User: A phenylalanine sits on a helix at this site, with several glutamates nearby. The target is a carrier domain-containing protein from Arcobacteraceae, possibly just one domain of it: MSEIIETINRILVEENAKPLKNENDLLIDSELDSFGYAILWIELNEEYKCFPVEYVNEIDYETYKLKDLIERIQNAS

The starting binder is a nanobody: QVQLQESGGGSVQAGGSLTLSCAASGYSISNYIMGWFRQAPGKENEGVAAISRSGDLATYADSVKGRFTISRDNAKDTVYLRMNSLKPEDTAIYYCASRGRGRYREGGFDYWGQGTQVTVSS

In silico complex, binder last:
Amino acid sequence: MSEIIETINRILVEENAKPLKNENDLLIDSELDSFGYAILWIELNEEYKCFPVEYVNEIDYETYKLKDLIERIQNAS
Amino acid sequence: QVQLQESGGGSVQAGGSLTLSCAASGYSISNYIMGWFRQAPGKENEGVAAISRSGDLATYADSVKGRFTISRDNAKDTVYLRMNSLKPEDTAIYYCASRGRGRYREGGFDYWGQGTQVTVSS
Repeated sequence: MSEIIETINRILVEENAKPLKNENDLLIDSELDSFGYAILWIELNEEYKCFPVEYVNEIDYETYKLKDLIERIQNAS
Repeated sequence: QVQLQESGGGSVQAGGSLTLSCAASGYSISNYIMGWFRQAPGKENEGVAAISRSGDLATYADSVKGRFTISRDNAKDTVYLRMNSLKPEDTAIYYCASRGRGRYREGGFDYWGQGTQVTVSS
């Protein structure tokens, strides 16, 4: 569980974005650019097998929070 | 000895379509995330699309979603970018690149092609 947050934040930092500290933070608060999201999704799916293709394409970035991502990863495990 | 070679670029009228290919030699792409990038004159390099090692997940920059499709054929060591509904703002040099697992600390793609020019006229 804390390992999931650490993994997300490691990828964010590797992509020159800001780590997220609060589970209620919006994912867009990381300031990833659009390609940084592409890398994030692919790397997390490689690690956790958490995203069918449709899921990533339907994310509403105006409302998607760090906790939503964590819950997705937990439920796919 | 690892090489990526793009092809399929050219000039097309707005609304047209092109398919780019990227052939790898010297290694198997099945172990790599593959991506397409582009650089327009006077602009920074931007990522366009990326696809997982197996091809089960592809993601796109917002500016190309719904118009571009990345795919891969691991048996041929080739990656494709199908570009539909092209716009003048898609004019750029397009690069194929691969990202290895051991490159996370370096923050990027480590093998790059030479690029292929795409020009979209209005």

How do they meet?

Model: All structures and binding effects here come from computation, not measurement. Numbering runs sequentially along each chain, with no antibody scheme.

That phenylalanine, Phe35, rests against the binder's framework Phe37 and CDR2 Ala50. The binder's Ile33, Leu57, Thr59 and Phe109 cover a helical patch that includes the target's Ala38, Ile39, Trp41 and Ile42. The binder's Arg53 pairs with the target's Glu46, and its Arg99 with Glu15 and Glu43.

User: The first step puts glycine in place of the binder's Ser52, a CDR2 residue that grazes the target's Ile42 and Glu46. How does binding compare?

Model: It is predicted to be better, making this the current lead. Glycine grazes the same pair, while the binder's Asp56 gains a salt bridge to the target's Lys49, despite nearing Glu46, and its Leu57 reaches Val53. Removing the side chain may let the loop settle closer.

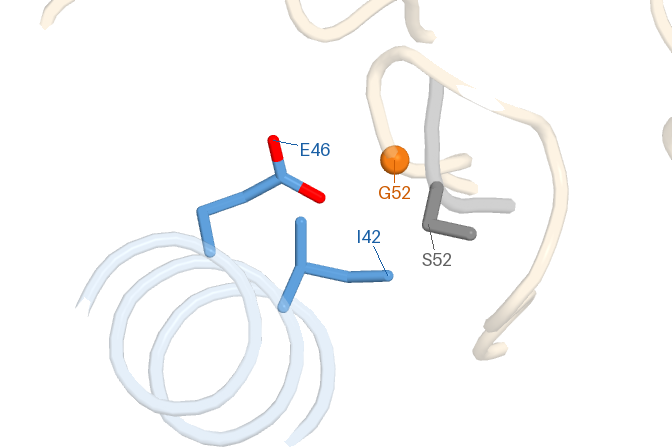
Glycine (orange) in place of Ser52 (gray), with the target's Ile42 and Glu46 in blue. Dashes in these pictures mark polar contacts in a single prediction; the discussion ignores those that don't recur across predictions.

User: In the current lead, CDR3's Arg99 forms salt bridges with the target's Glu14, Glu15 and Glu43. Does asparagine in its place help or harm?

Model: It harms predicted binding. No reliable pose emerges, perhaps because a short, neutral amide cannot replace those charge pairs.

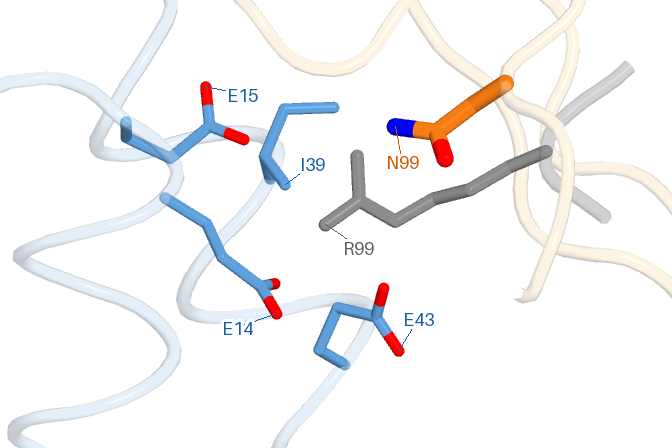
Asparagine in place of Arg99, with the target's Glu14, Glu15, Ile39 and Glu43.

User: CDR2's Asp56 hydrogen-bonds to the target's Asn45 and pairs with Lys49, though it lies near the like-charged Glu46. Threonine in its place would impair recognition. True?

Model: True, as modelled. Threonine makes no lasting contact, and the binder's Asp62 stops packing against the target's Ser34. Aspartate's bonds seem to outweigh the repulsion.

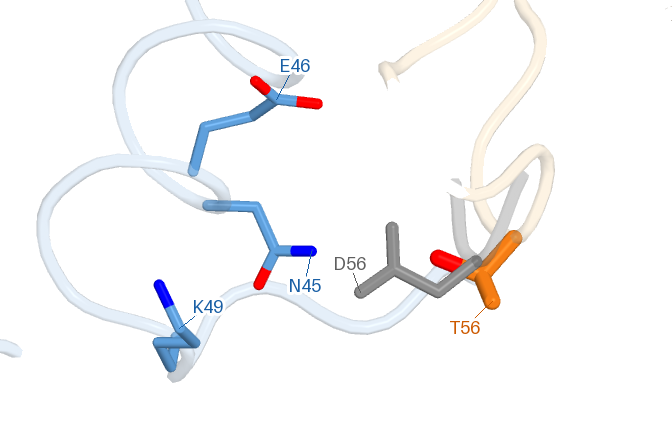
Threonine in place of Asp56, with the target's Asn45, Glu46 and Lys49.

User: How does leucine fare in place of CDR2's Ala58, which only brushes the target's Ile42?

Model: Predicted binding is worse than the current lead's. The binder's placement becomes uncertain, so any crowding by the larger side chain is conjecture.

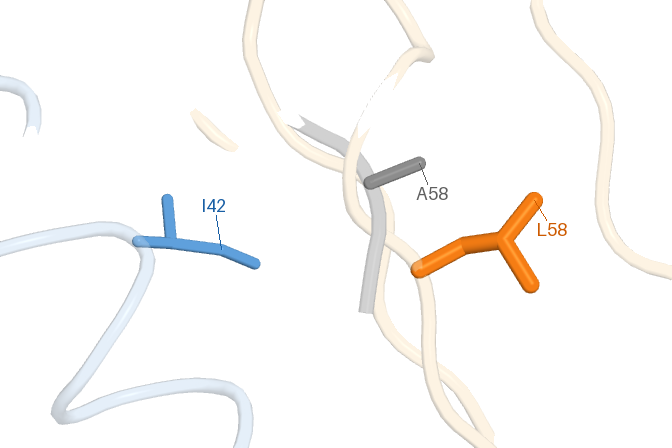
Leucine in place of Ala58, with the target's Ile42.

User: Is arginine in place of Gly52, in light contact with the target's Ile42 and Glu46, a help or a harm?

Model: A large harm, by prediction, with no dependable pose. Since glycine also beats serine here, there is probably little room, even for a charge that complements Glu46.

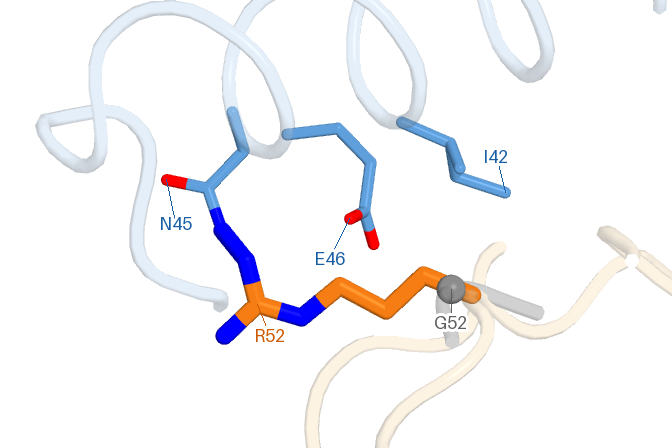
Arginine in place of Gly52, with the target's Ile42, Asn45 and Glu46.

User: Leucine in place of Asp56, the partner of the target's Asn45 and Lys49, would impair recognition. True?

Model: True, the prediction is weaker and the docking unsettled. A hydrocarbon side chain can form neither polar bond, which probably matters.

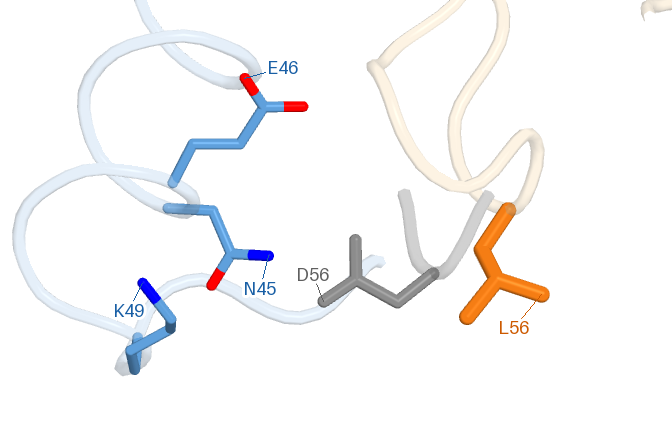
Leucine in place of Asp56, with the target's Asn45, Glu46 and Lys49.

User: With aspartate in place of Arg99, which bridges the target's Glu14, Glu15 and Glu43, how does the binder compare?

Model: It is expected to bind worse, and no clear arrangement appears. A negative charge would likely repel those glutamates.

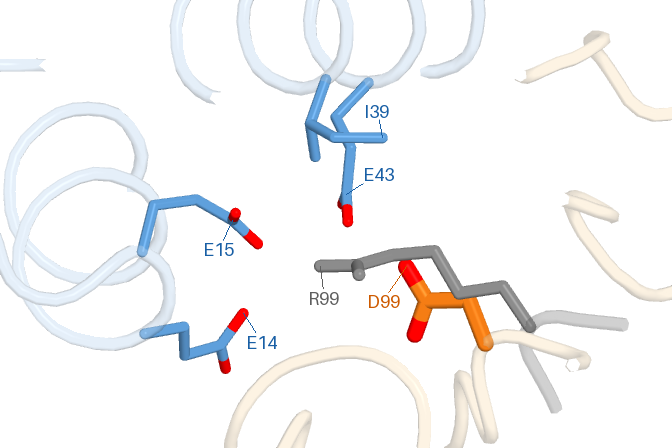
Aspartate in place of Arg99, with the target's Glu14, Glu15, Ile39 and Glu43.

User: CDR3's Glu106 has no stable contact with the target. Does isoleucine in its place help or harm?

Model: Neither, really: computed binding is about the same, and the edit is not kept. Isoleucine finds no partner either.

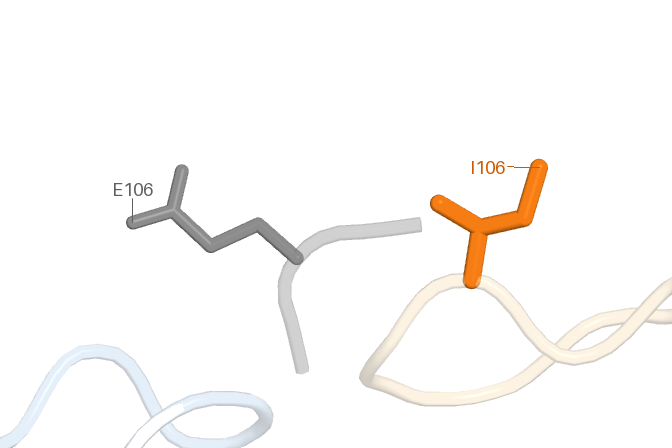
Isoleucine in place of Glu106, the old binder overlaid on the new pose, with no target residue close enough to draw.

User: Phenylalanine in place of Asp56, again the link to the target's Asn45 and Lys49, would impair recognition. True?

Model: True in the prediction, which gives no trustworthy pose. Threonine, leucine and phenylalanine differ in shape but all lack the negative charge, suggesting that the salt bridge matters.

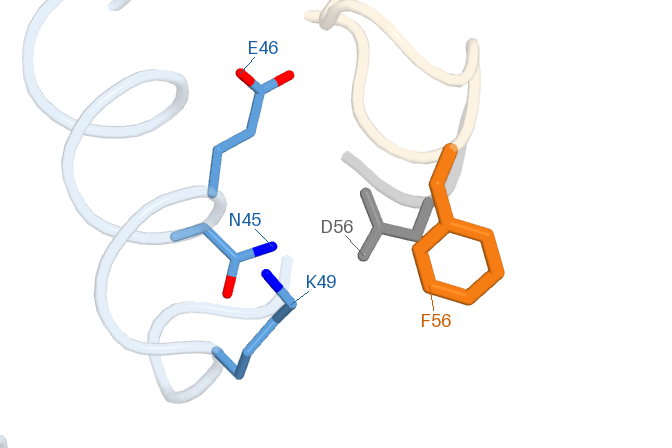
Phenylalanine in place of Asp56, with the target's Asn45, Glu46 and Lys49.

User: CDR3's Gly107 skims the target's Glu14 and Glu15. How does arginine in its place compare?

Model: It is predicted to bind far better and becomes the current lead. Arginine packs against the target's Glu15 and forms salt bridges with both Glu15 and Asp33. Its reach and charge apparently engage acids that glycine leaves unused.

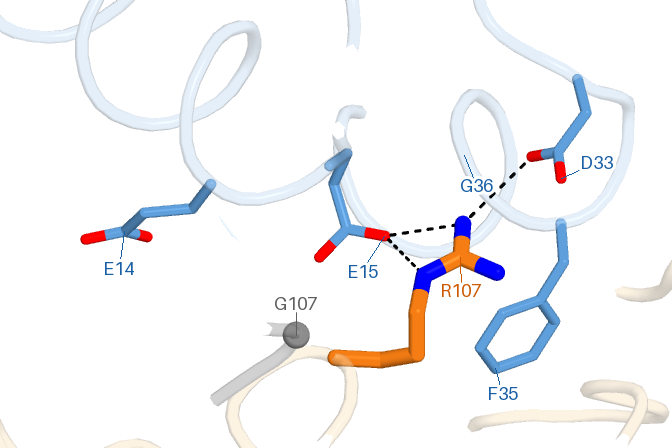
Arginine in place of Gly107, with the target's Glu14, Glu15, Asp33, Phe35 and Gly36.

User: Does histidine in place of Arg99, still paired with the target's Glu14, Glu15 and Glu43, help or harm?

Model: It harms modelled binding greatly. Histidine hydrogen-bonds to the target's Glu15 and packs against Ile39, and the binder's Phe109 gains contact with Phe35. But the salt bridges go, and the binder's Ile33 and Asp56 lose their contacts with Glu46 and Asn45, respectively. A mostly neutral ring seems a poor substitute for the charge.

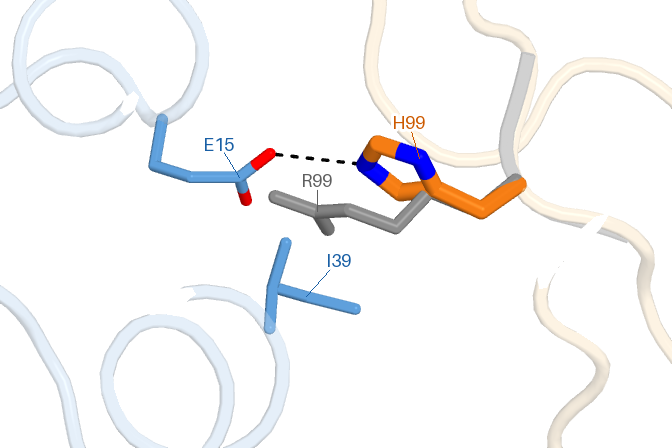
Histidine in place of Arg99, the old binder overlaid on the new pose, with the target's Glu15 and Ile39.

User: Tyrosine in place of Arg99, facing those same glutamates, would impair recognition. True?

Model: True, by computation. Tyrosine hydrogen-bonds to the target's Glu15 and packs against it and Ile39. The pose shifts: the binder's Arg53 picks up Glu43, its Ile33 trades Glu46 for Ile39, and its Asp56 lets go of Asn45. Every replacement here gives up a full positive charge, the likely common cause.

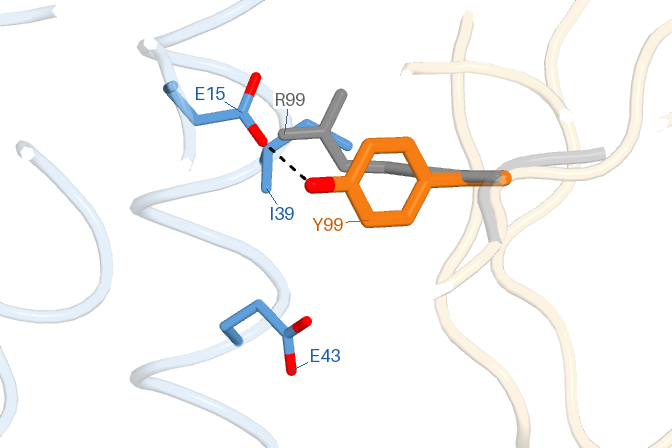
Tyrosine in place of Arg99, the old binder overlaid on the new pose, with the target's Glu15, Ile39 and Glu43.

User: Arg107 pairs with the target's Glu15 and Asp33. How does lysine in its place compare?

Model: Predicted binding is worse. Lysine keeps the charge but holds no steady contact, so arginine's longer reach and broad guanidinium group may be needed to span both acids.

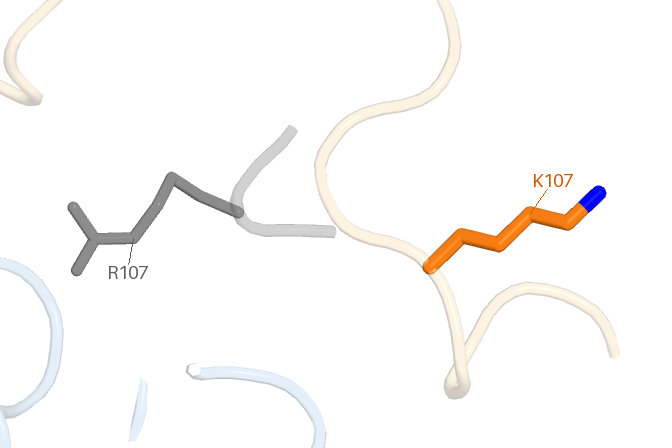
Lysine in place of Arg107, the old binder overlaid on the new pose, with no target residue close enough to draw.

User: CDR3's Arg105 makes no persistent contact with the target. Does glycine in its place help or harm?

Model: It helps predicted binding greatly, giving a new current lead. Glycine has no steady partner either, but the binder's Arg103 gains a salt bridge to the target's Glu43, and its Arg107 now packs against Phe35. Glycine may let the loop bend to position those arginines better.

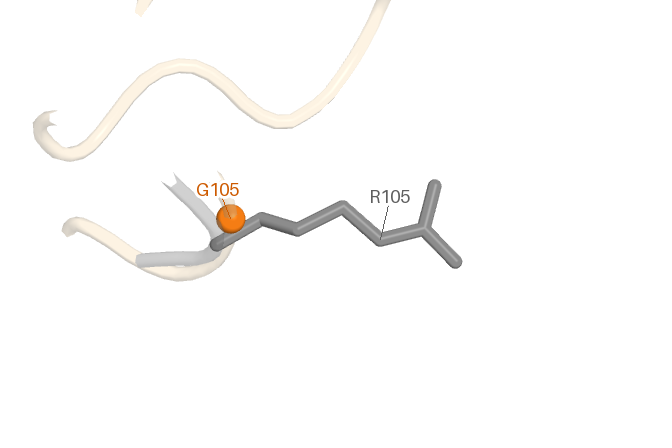
Glycine in place of Arg105, with no target residue close enough to draw.

User: CDR3's Arg103 pairs with the target's Glu43 and packs against Glu14, but sits near the like-charged Arg10. Isoleucine in its place would impair recognition. True?

Model: True, as predicted. Isoleucine keeps the packing with Glu14, and the binder's Ile33 gains contact with Glu43, but the salt bridge is lost. That bond seems worth more than relief from Arg10.

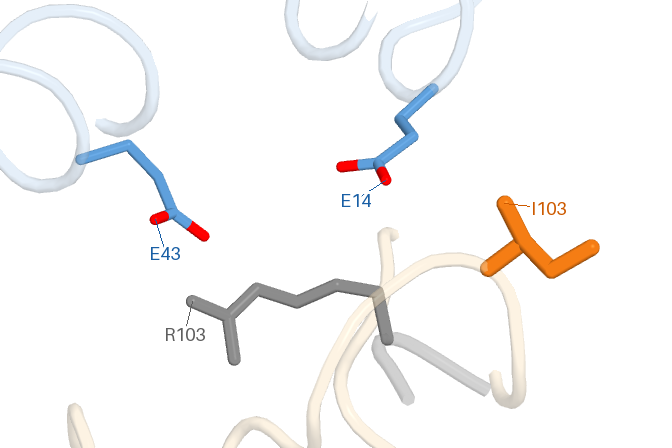
Isoleucine in place of Arg103, with the target's Glu14 and Glu43.

User: How does valine fare in place of Ala58, at the edge of the target's Ile42?

Model: Computed binding is far worse than the current lead's. Valine has no stable contact, the binder's Asp56 loses its bond to the target's Asn45, and its Ile33 moves from Glu46 to Glu43. As with leucine, added bulk may disturb how CDR2 sits.

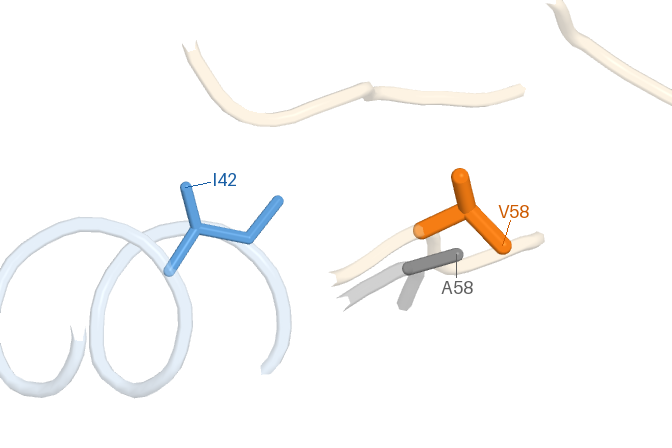
Valine in place of Ala58, with the target's Ile42.

User: Which design is best overall?

Model: The one with glycine in place of Ser52, arginine in place of Gly107 and glycine in place of Arg105. It has a confidently modelled interface and is predicted to bind far better than the starting nanobody: QVQLQESGGGSVQAGGSLTLSCAASGYSISNYIMGWFRQAPGKENEGVAAIGRSGDLATYADSVKGRFTISRDNAKDTVYLRMNSLKPEDTAIYYCASRGRGRYGERGFDYWGQGTQVTVSS

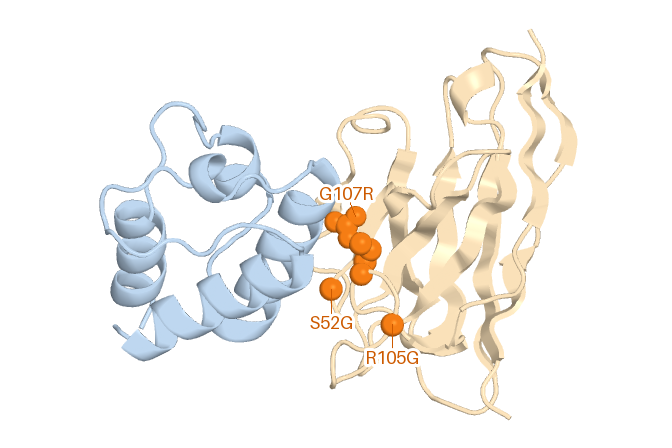
The final complex, with the target pale blue, the binder pale orange and side chains that differ from the start as orange spheres.

User: What does this target want from a binder?

Model: The predictions favor a hydrophobic center bordered by matched charges. The binder's Phe37, Ala50, Ile33, Leu57, Thr59 and Phe109 cover the target's Phe35 and the patch from Ala38 to Ile42, though no edit tests them.

For the acidic flank, they favor arginines in CDR3: the binder's Arg99 and Arg103 end up paired with the target's Glu43, and Arg107 with Glu15 and Asp33. In CDR2, Arg53 holds the target's Glu46, while Asp56 supplies the negative charge for Lys49 and a hydrogen bond to Asn45. Small residues do best at binder positions 52, 58 and 105.

The predictions disfavor bulk at 52 or 58, neutral replacements at 56, 99 or 103, an acid at 99, and lysine at 107. Positive charge appears useful where it reaches an acidic partner, rather than simply anywhere in the loop.